Student: What is the starting design, and how does it sit on its target?

Tutor: It is an antibody Fv against a 2Fe-2S ferredoxin-type domain-containing protein from Nitrospirota. Nothing here has been made or measured; structures and binding effects alike are predictions.

Student: These are the sequences.

Target: MSKKKVSVTFQPQNIIAEGEEGDSILNIAIEHDIPLDHNCGGNCACTTCHVIVKKGMESLSGIDEDEEDMLDKAKDLTLTSRLGCQAHVYGDVIVEIPGK

Starting design: VH: QVQLVQSGAEVAKPGTSVKLSCKASGYSFDNDTFQWVKQRPGQGLEWIGTIWTFSDKTGYAQKFQGKATLTADKSSKTVYMHLSSLASEDSAVYYCARREYEYTESGLYWGQGTSVTVSS VL: DIVMTQSHLSMSTSLGDPVSITCKASQDIEKFLAWYQQKPGQSPRRLIYSRSKRAIGVPDRFTGSGAGTDFTFTISSVQAEDLAVYYCQQRRSSSYTFGGGTKLEIK

Predicted starting complex, target first:
Amino acid sequence: MSKKKVSVTFQPQNIIAEGEEGDSILNIAIEHDIPLDHNCGGNCACTTCHVIVKKGMESLSGIDEDEEDMLDKAKDLTLTSRLGCQAHVYGDVIVEIPGK
Amino acid sequence: QVQLVQSGAEVAKPGTSVKLSCKASGYSFDNDTFQWVKQRPGQGLEWIGTIWTFSDKTGYAQKFQGKATLTADKSSKTVYMHLSSLASEDSAVYYCARREYEYTESGLYWGQGTSVTVSS
Amino acid sequence: DIVMTQSHLSMSTSLGDPVSITCKASQDIEKFLAWYQQKPGQSPRRLIYSRSKRAIGVPDRFTGSGAGTDFTFTISSVQAEDLAVYYCQQRRSSSYTFGGGTKLEIK
């Protein structure tokens, strides 16, 4: 039985990237060659994988204290910001890669 | 039909710089990721960096920070790599590769490579 | 940087035989492993990404497996056109490192 498919749409580029249920946003970006920064290698030790969730926040894994603490250091933090390496996807979501 | 044509071979003296080009033909250039790979004679592959043509966002391998600079020109559908302070270890073939996202036949497309020879 | 080690510089095989090429990462790279083929005088070609997914147009005789730090690329029945050097590449870190390559020779 194959795993359930999910999608992440990366804005502002509007690239729709298919992944499997439980993949992180960063995993899906890497799989699709989308250049989401991950200077710490996805270890929740930097903020370079910061994304802004535009739609589908309810389909992402819950934020924990380690992610919250690291995320608070991000430039341009918003109310719907997540670290792409920590946000696991269980339904369709739309995220923006912040900055230039 | 998507093709990448890289600029011709370069011979340069140590301490100088070169600017290599990678020109895309066919489909759109607005939202693609280009990456560059180095291969010294008889050696393996090294990843240099990536440029995203939508925003000109770049990322580099640590080894190539300060050595390589990637830029893109949307009007000519061309990506450039500038190599500075050339030394003998920069003698290599340099490949560009394109990942495009908006065409139904999307995949990773490679240029033919550009040879750079640094000699005194 | 994450070091990718391919322990065999070359391997020889016969047409129709299976062959497996291994790659070891210096740290856990999860599933973020790709395999590239470079035929003599040609540009590289990505065959496998995300450990086991074939790129478009890649024949099903090419497979990838493994996890964590230990990965294997397999050609189930070697054909003449498979004469090439094969490289693994990790994409777990932002410095995408390649292995040193394994040359496949056909007897």

Tutor: Numbering is sequential along each chain. H: marks heavy-chain residues and L: light-chain residues; target residues have no prefix. The aromatic H:W52, H:F54 and H:Y101 cover a largely nonpolar patch around P12, I15, I34 and P35. The light chain lies along the helix bearing N27, I30 and E31, and basic side chains from both chains meet the acidic D23, E31, D33 and D37. This design is the current lead until something beats it.

Student: What happens with H:F54->S and H:Y101->K?

Tutor: The pair is predicted to diminish binding greatly. H:F54 in CDR-H2 rests against P12 and Q13, while H:Y101 in CDR-H3 covers I15 and I34 and hydrogen-bonds to the backbone of H32 and D33. The variant has no reliable placement, but losing both rings plausibly leaves that patch poorly covered.

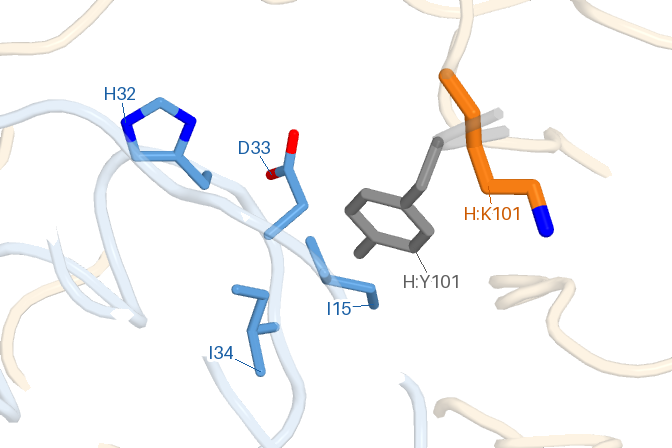
H:Y101->K is overlaid on the earlier pose near I15, H32, D33 and I34, with the old side chain gray, the new one orange and target residues blue. Throughout, dashed lines are the polar contacts of just the one model drawn; the description keeps to bonds found in a majority of the models.

Student: And H:S55->T, H:K57->E, H:E102->D and L:R92->I?

Tutor: They are predicted to diminish binding sharply, leaving the pose uncertain. H:K57 pairs with D37, which glutamate would probably repel, and isoleucine cannot reproduce the side-chain hydrogen bond from L:R92 in CDR-L3 to the G41 backbone. The other mutations are conservative and peripheral.

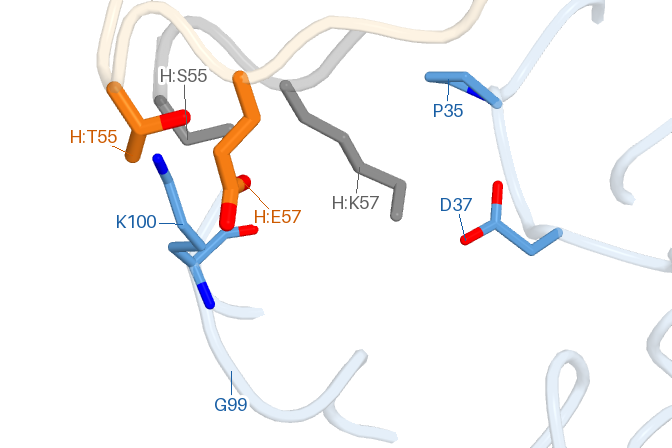
H:K57->E and H:S55->T are overlaid on the earlier pose beside D37 and K100.

Student: How about H:F54->R with H:R99->H?

Tutor: This step is predicted to diminish binding severely. H:R99 in CDR-H3 forms a salt bridge with D33, for which histidine is shorter and mostly uncharged, and H:F54->R brings charge toward P12. Without a dependable pose, either explanation is an inference.

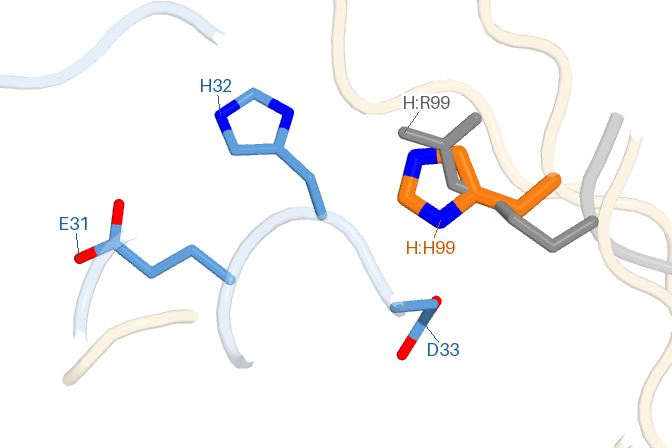
H:R99->H is shown with E31, H32 and D33.

Student: What of H:E102->Y and L:R92->D?

Tutor: These are predicted to diminish binding, though less drastically. No clear pose emerges. H:E102 has no lasting contact to lose, so suspicion falls on L:R92, since aspartate cannot donate a hydrogen bond to G41.

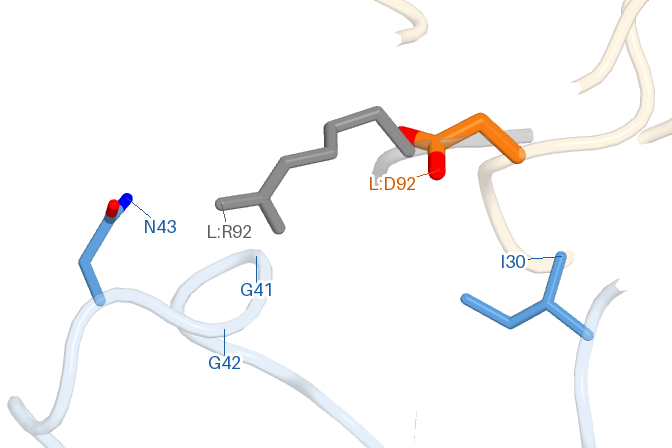
L:R92->D is shown near I30, G41 and N43.

Student: Suppose we combine H:T33->Y, H:F54->L, L:E30->Q and L:F32->T?

Tutor: Together they are predicted to diminish binding heavily, with no settled pose. H:T33 in CDR-H1 grazes D33 and P35, where tyrosine might crowd. The rings against P12 and Q13 and against N27 and I30 also disappear, and L:E30 only brushes N27. The blame cannot be divided.

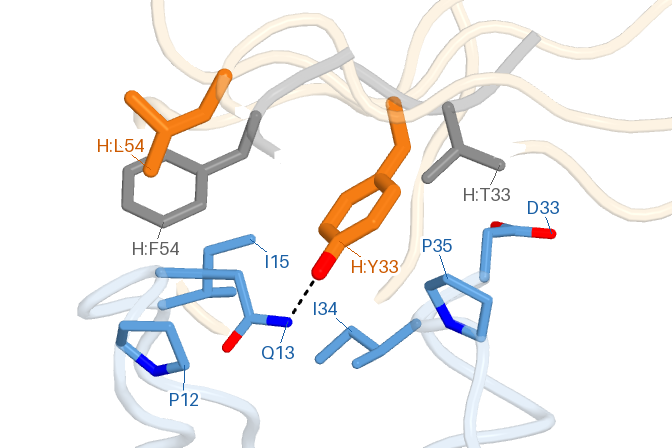
H:T33->Y and H:F54->L are shown near P12, Q13, D33 and P35.

Student: What do H:F54->W and H:Y101->R do?

Tutor: They too are predicted to diminish binding greatly, and the placement is unresolved. Tryptophan stays aromatic but may be too bulky beside P12, while arginine is probably a poor substitute for tyrosine against I15 and I34.

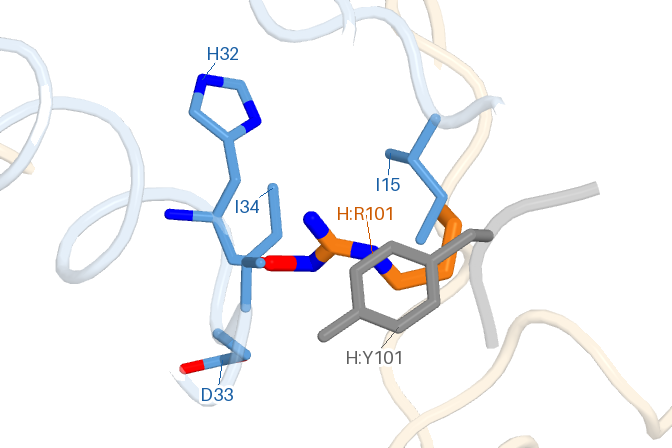
H:Y101->R is shown with I15, H32, D33 and I34.

Student: And in CDR-L3, L:R91->Q with L:S94->H?

Tutor: That pair is predicted to diminish binding steeply. Neutral glutamine cannot keep the salt bridge from L:R91 to D33, and histidine may crowd H38 where serine fits. No trustworthy pose is available to check this.

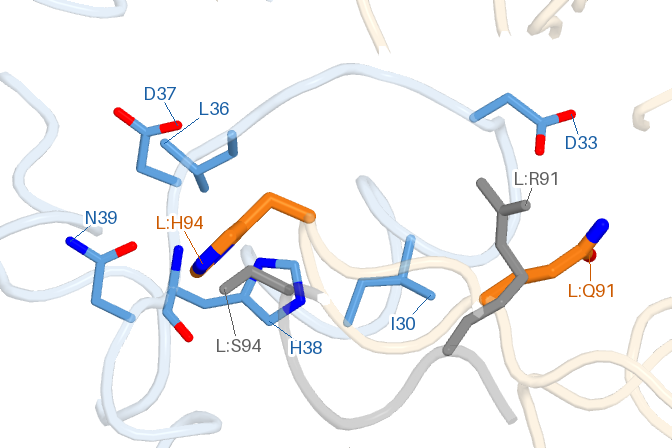
L:R91->Q and L:S94->H are overlaid on the earlier pose near D33 and H38.

Student: What about H:Y101->K, L:R91->S, L:S93->N and L:S94->K?

Tutor: Again the set is predicted to diminish binding greatly, without a definite pose. It removes both the ring over I15 and a positive partner for D33, probably outweighing the changes to the serines near H38.

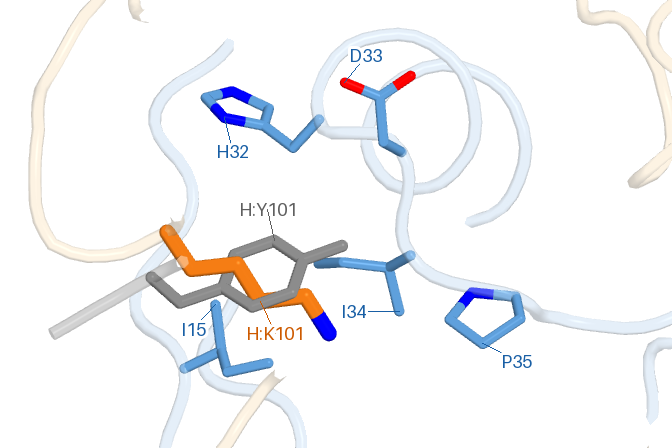
H:Y101->K is overlaid on the earlier pose beside I15, I34 and P35.

Student: How do H:S55->T and H:R99->G fare?

Tutor: They are predicted to diminish binding drastically, and the pose is doubtful. H:S55 merely skims K100, so the likelier cause is glycine, which gives up the D33 salt bridge and may loosen CDR-H3.

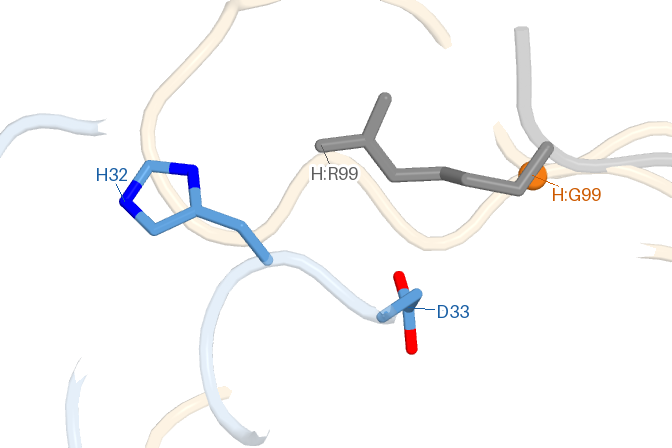
H:R99->G is overlaid on the earlier pose next to H32 and D33.

Student: And L:K31->W with L:S50->L?

Tutor: This step is predicted to diminish binding by a wide margin. L:K31 in CDR-L1 pairs with D23, and L:S50 in CDR-L2 sits against E31. Bulky hydrophobic groups seem ill suited to these acids, although the variant cannot be placed reliably.

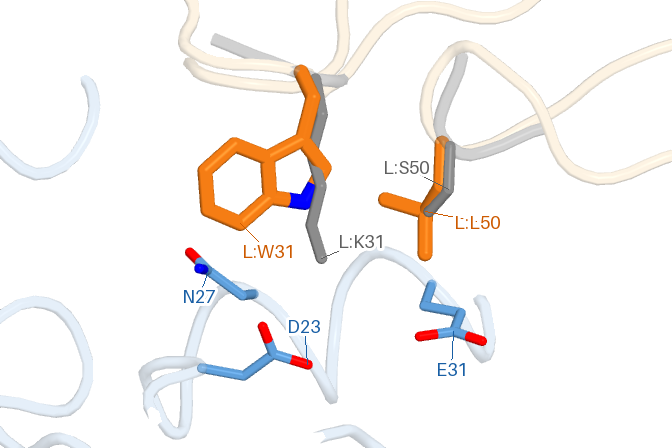
L:K31->W and L:S50->L are shown with D23, N27 and E31.

Student: What comes of H:T33->A and H:Y101->R?

Tutor: They are predicted to diminish binding severely, again with an unclear pose. Alanine removes only a glancing contact, which points toward the lost tyrosine, though that mutation is never made alone.

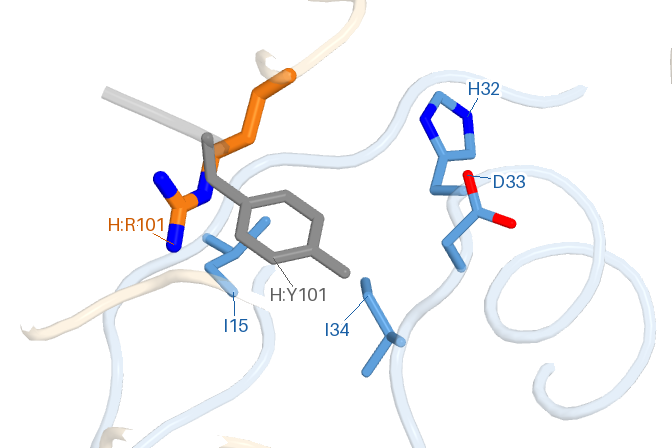
H:Y101->R is overlaid on the earlier pose among I15, H32, D33 and I34.

Student: What about L:F32->S and L:S94->V?

Tutor: Binding is predicted to stay about the same, so the current lead stands. Serine loses the ring's contact with N27 and I30, and valine only grazes H38. Apparently this phenylalanine is dispensable despite touching the helix.

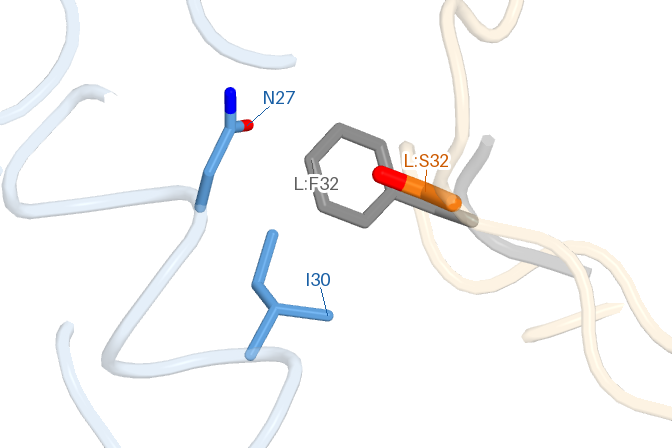
L:F32->S is shown beside N27 and I30.

Student: And H:S55->D, L:F32->L, L:K53->R and L:S94->D?

Tutor: This combination is predicted to boost binding greatly and becomes the current lead. In CDR-L2, L:R53 trades lysine's salt bridge with E31 for one with E18, on a target strand. L:L32 nestles against N27 and E31, L:D94 hydrogen-bonds to H38, and H:D55 has no lasting contact. Elsewhere H:T33 closes onto D33, while framework L:R46 loses its bridge there. Arginine's reach and aspartate's ability to accept hydrogen bonds may help, but no single mutation can take the credit.

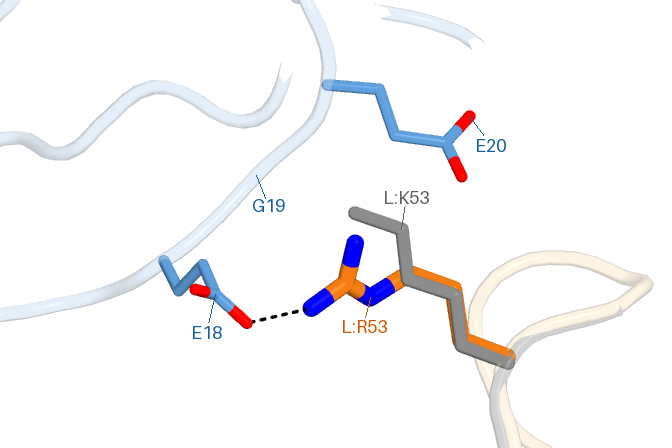
L:K53->R is shown near E18 and E20, with the old binder overlaid on the new pose.

Student: From that lead, what do L:L32->A and L:R92->N do?

Tutor: They are predicted to diminish binding sharply. Alanine no longer reaches N27 and E31, and asparagine loses the hydrogen bond to G41. Since serine was tolerated at L:32 earlier, the arginine may be the greater loss, though the background differs.

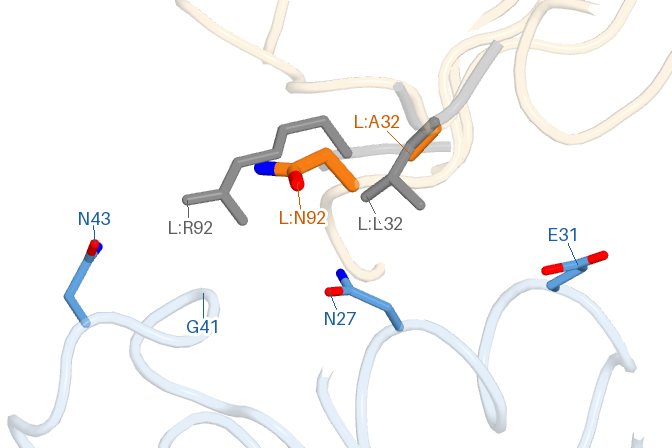
L:L32->A and L:R92->N are shown with N27, E31, G41 and N43.

Student: How about H:Y101->R, H:Y103->K, L:S50->G and L:D94->I?

Tutor: The four are predicted to diminish binding greatly. H:R101 keeps the backbone hydrogen bonds and I15 but loses I34, and H:103 makes no stable contact either way. Glycine gives up the hydrogen bonds L:S50 makes with E31 in this lead, and isoleucine loses the bond to H38. These losses probably add up.

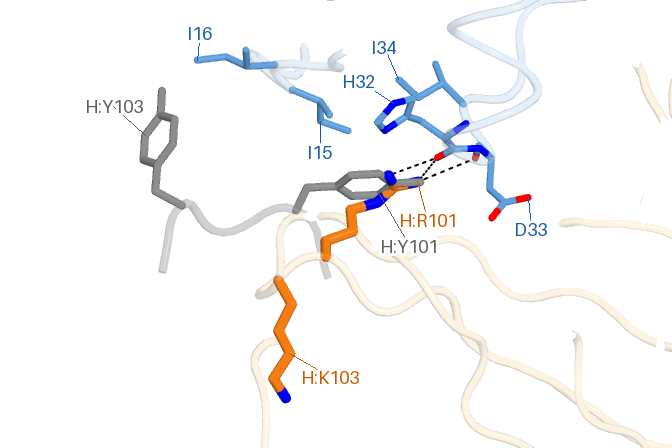
H:Y101->R and H:Y103->K are shown near I15, I16 and I34.

Student: And in CDR-H3, H:T104->K with H:E105->Q?

Tutor: The pair is predicted to boost binding, giving a new current lead. Neither old residue holds the target steadily. Now H:K104 lies against S7 and pairs backbone to backbone with I16 and E18, like an added strand. H:Q105 brushes I16 and H32, and H:S106 gains a hydrogen bond to H32. Backbone bonds do not require lysine, so the more positive loop may simply settle better against this acidic surface.

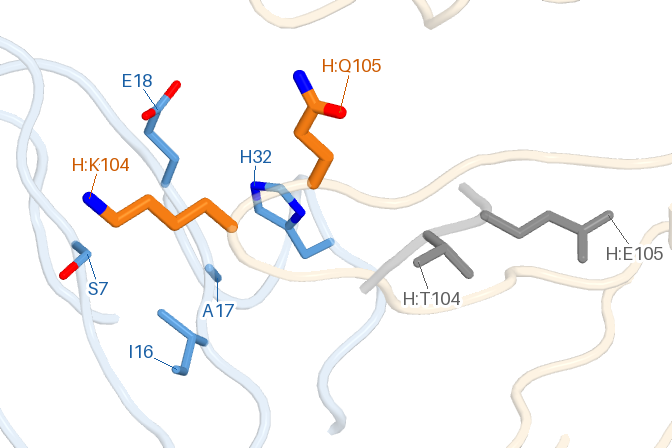
H:T104->K and H:E105->Q are shown near S7, I16, E18 and H32, with the old binder overlaid on the new pose.

Student: What follows from H:K104->N and L:Y49->H?

Tutor: They are predicted to diminish binding steeply. Asparagine just skims I16, the strand pairing vanishes, the pose shifts, and H:S106 releases H32. Framework position L:49 has only glancing contact before and after, so H:K104->N is the likelier cause.

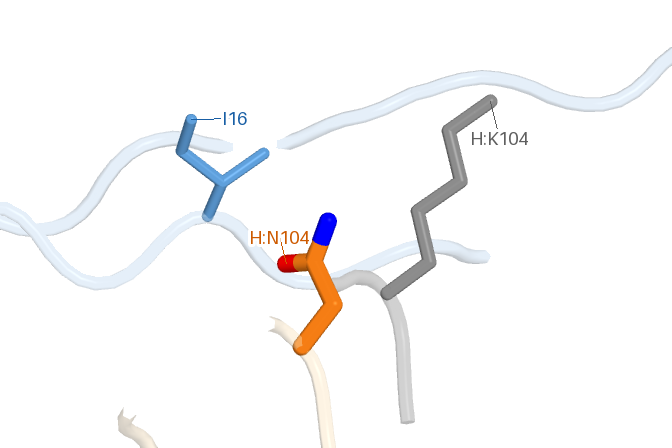
H:K104->N is shown beside I16, with the old binder overlaid on the new pose.

Student: And H:E102->Y, L:E30->D, L:R91->K and L:D94->S?

Tutor: These are predicted to leave binding essentially unchanged, and the current lead stays. L:K91 keeps the D33 salt bridge and the hydrogen bond to the I30 backbone, though not the bridge to E31. L:D30 still hydrogen-bonds to N27, and H:102 stays peripheral. Serine loses the bond to H38, suggesting it is not essential.

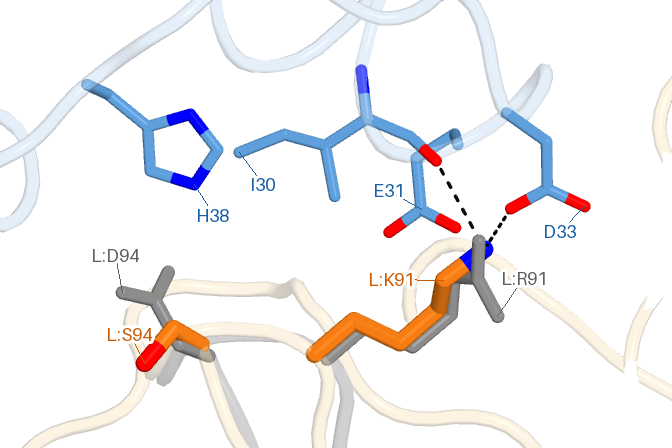
L:R91->K and L:D94->S are shown with I30, E31, D33 and H38.

Student: Which design is best overall?

Tutor: The one carrying H:S55->D, H:T104->K, H:E105->Q, L:F32->L, L:K53->R and L:S94->D. It is predicted to bind far better than the start, with moderate confidence in its interface.

Final design: VH: QVQLVQSGAEVAKPGTSVKLSCKASGYSFDNDTFQWVKQRPGQGLEWIGTIWTFDDKTGYAQKFQGKATLTADKSSKTVYMHLSSLASEDSAVYYCARREYEYKQSGLYWGQGTSVTVSS VL: DIVMTQSHLSMSTSLGDPVSITCKASQDIEKLLAWYQQKPGQSPRRLIYSRSRRAIGVPDRFTGSGAGTDFTFTISSVQAEDLAVYYCQQRRSDSYTFGGGTKLEIK

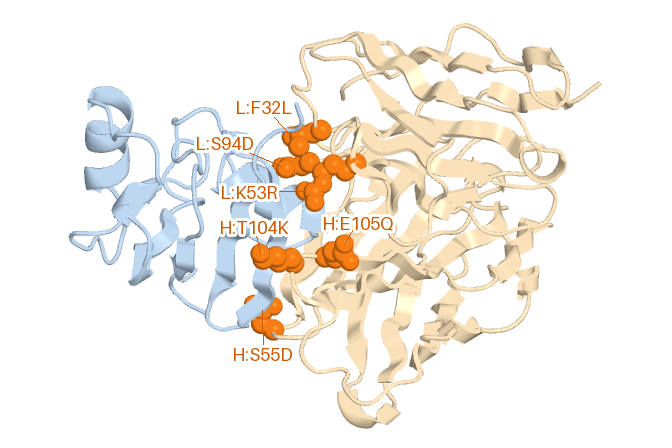
The final complex shows the target in pale blue, the binder in pale orange and side chains that differ from the start as orange spheres.

Student: So what does this target want from a binder?

Tutor: The predictions favor positive side chains facing its acids: H:R99 and arginine or lysine at L:91 for D33, H:K57 for D37, L:K31 for E20 and D23, and L:R53 for E18. They favor H:W52, H:F54 and H:Y101 over the patch running from P12 and I15 to P35, and H:K104 with H:Q105 in a loop that pairs with the strand at I16 and E18. Small, polar L:S50 suits E31, and L:R92 supplies a long hydrogen-bond donor for G41 and N43. H:102, L:32 and L:94 appear more forgiving.

Most of this is inferred from combined mutations, but the predictions argue against replacing H:F54 or H:Y101, removing or reversing the charges that meet D33 and D37, shortening L:R92 or H:K104, and putting bulky hydrophobic groups against D23 and E31.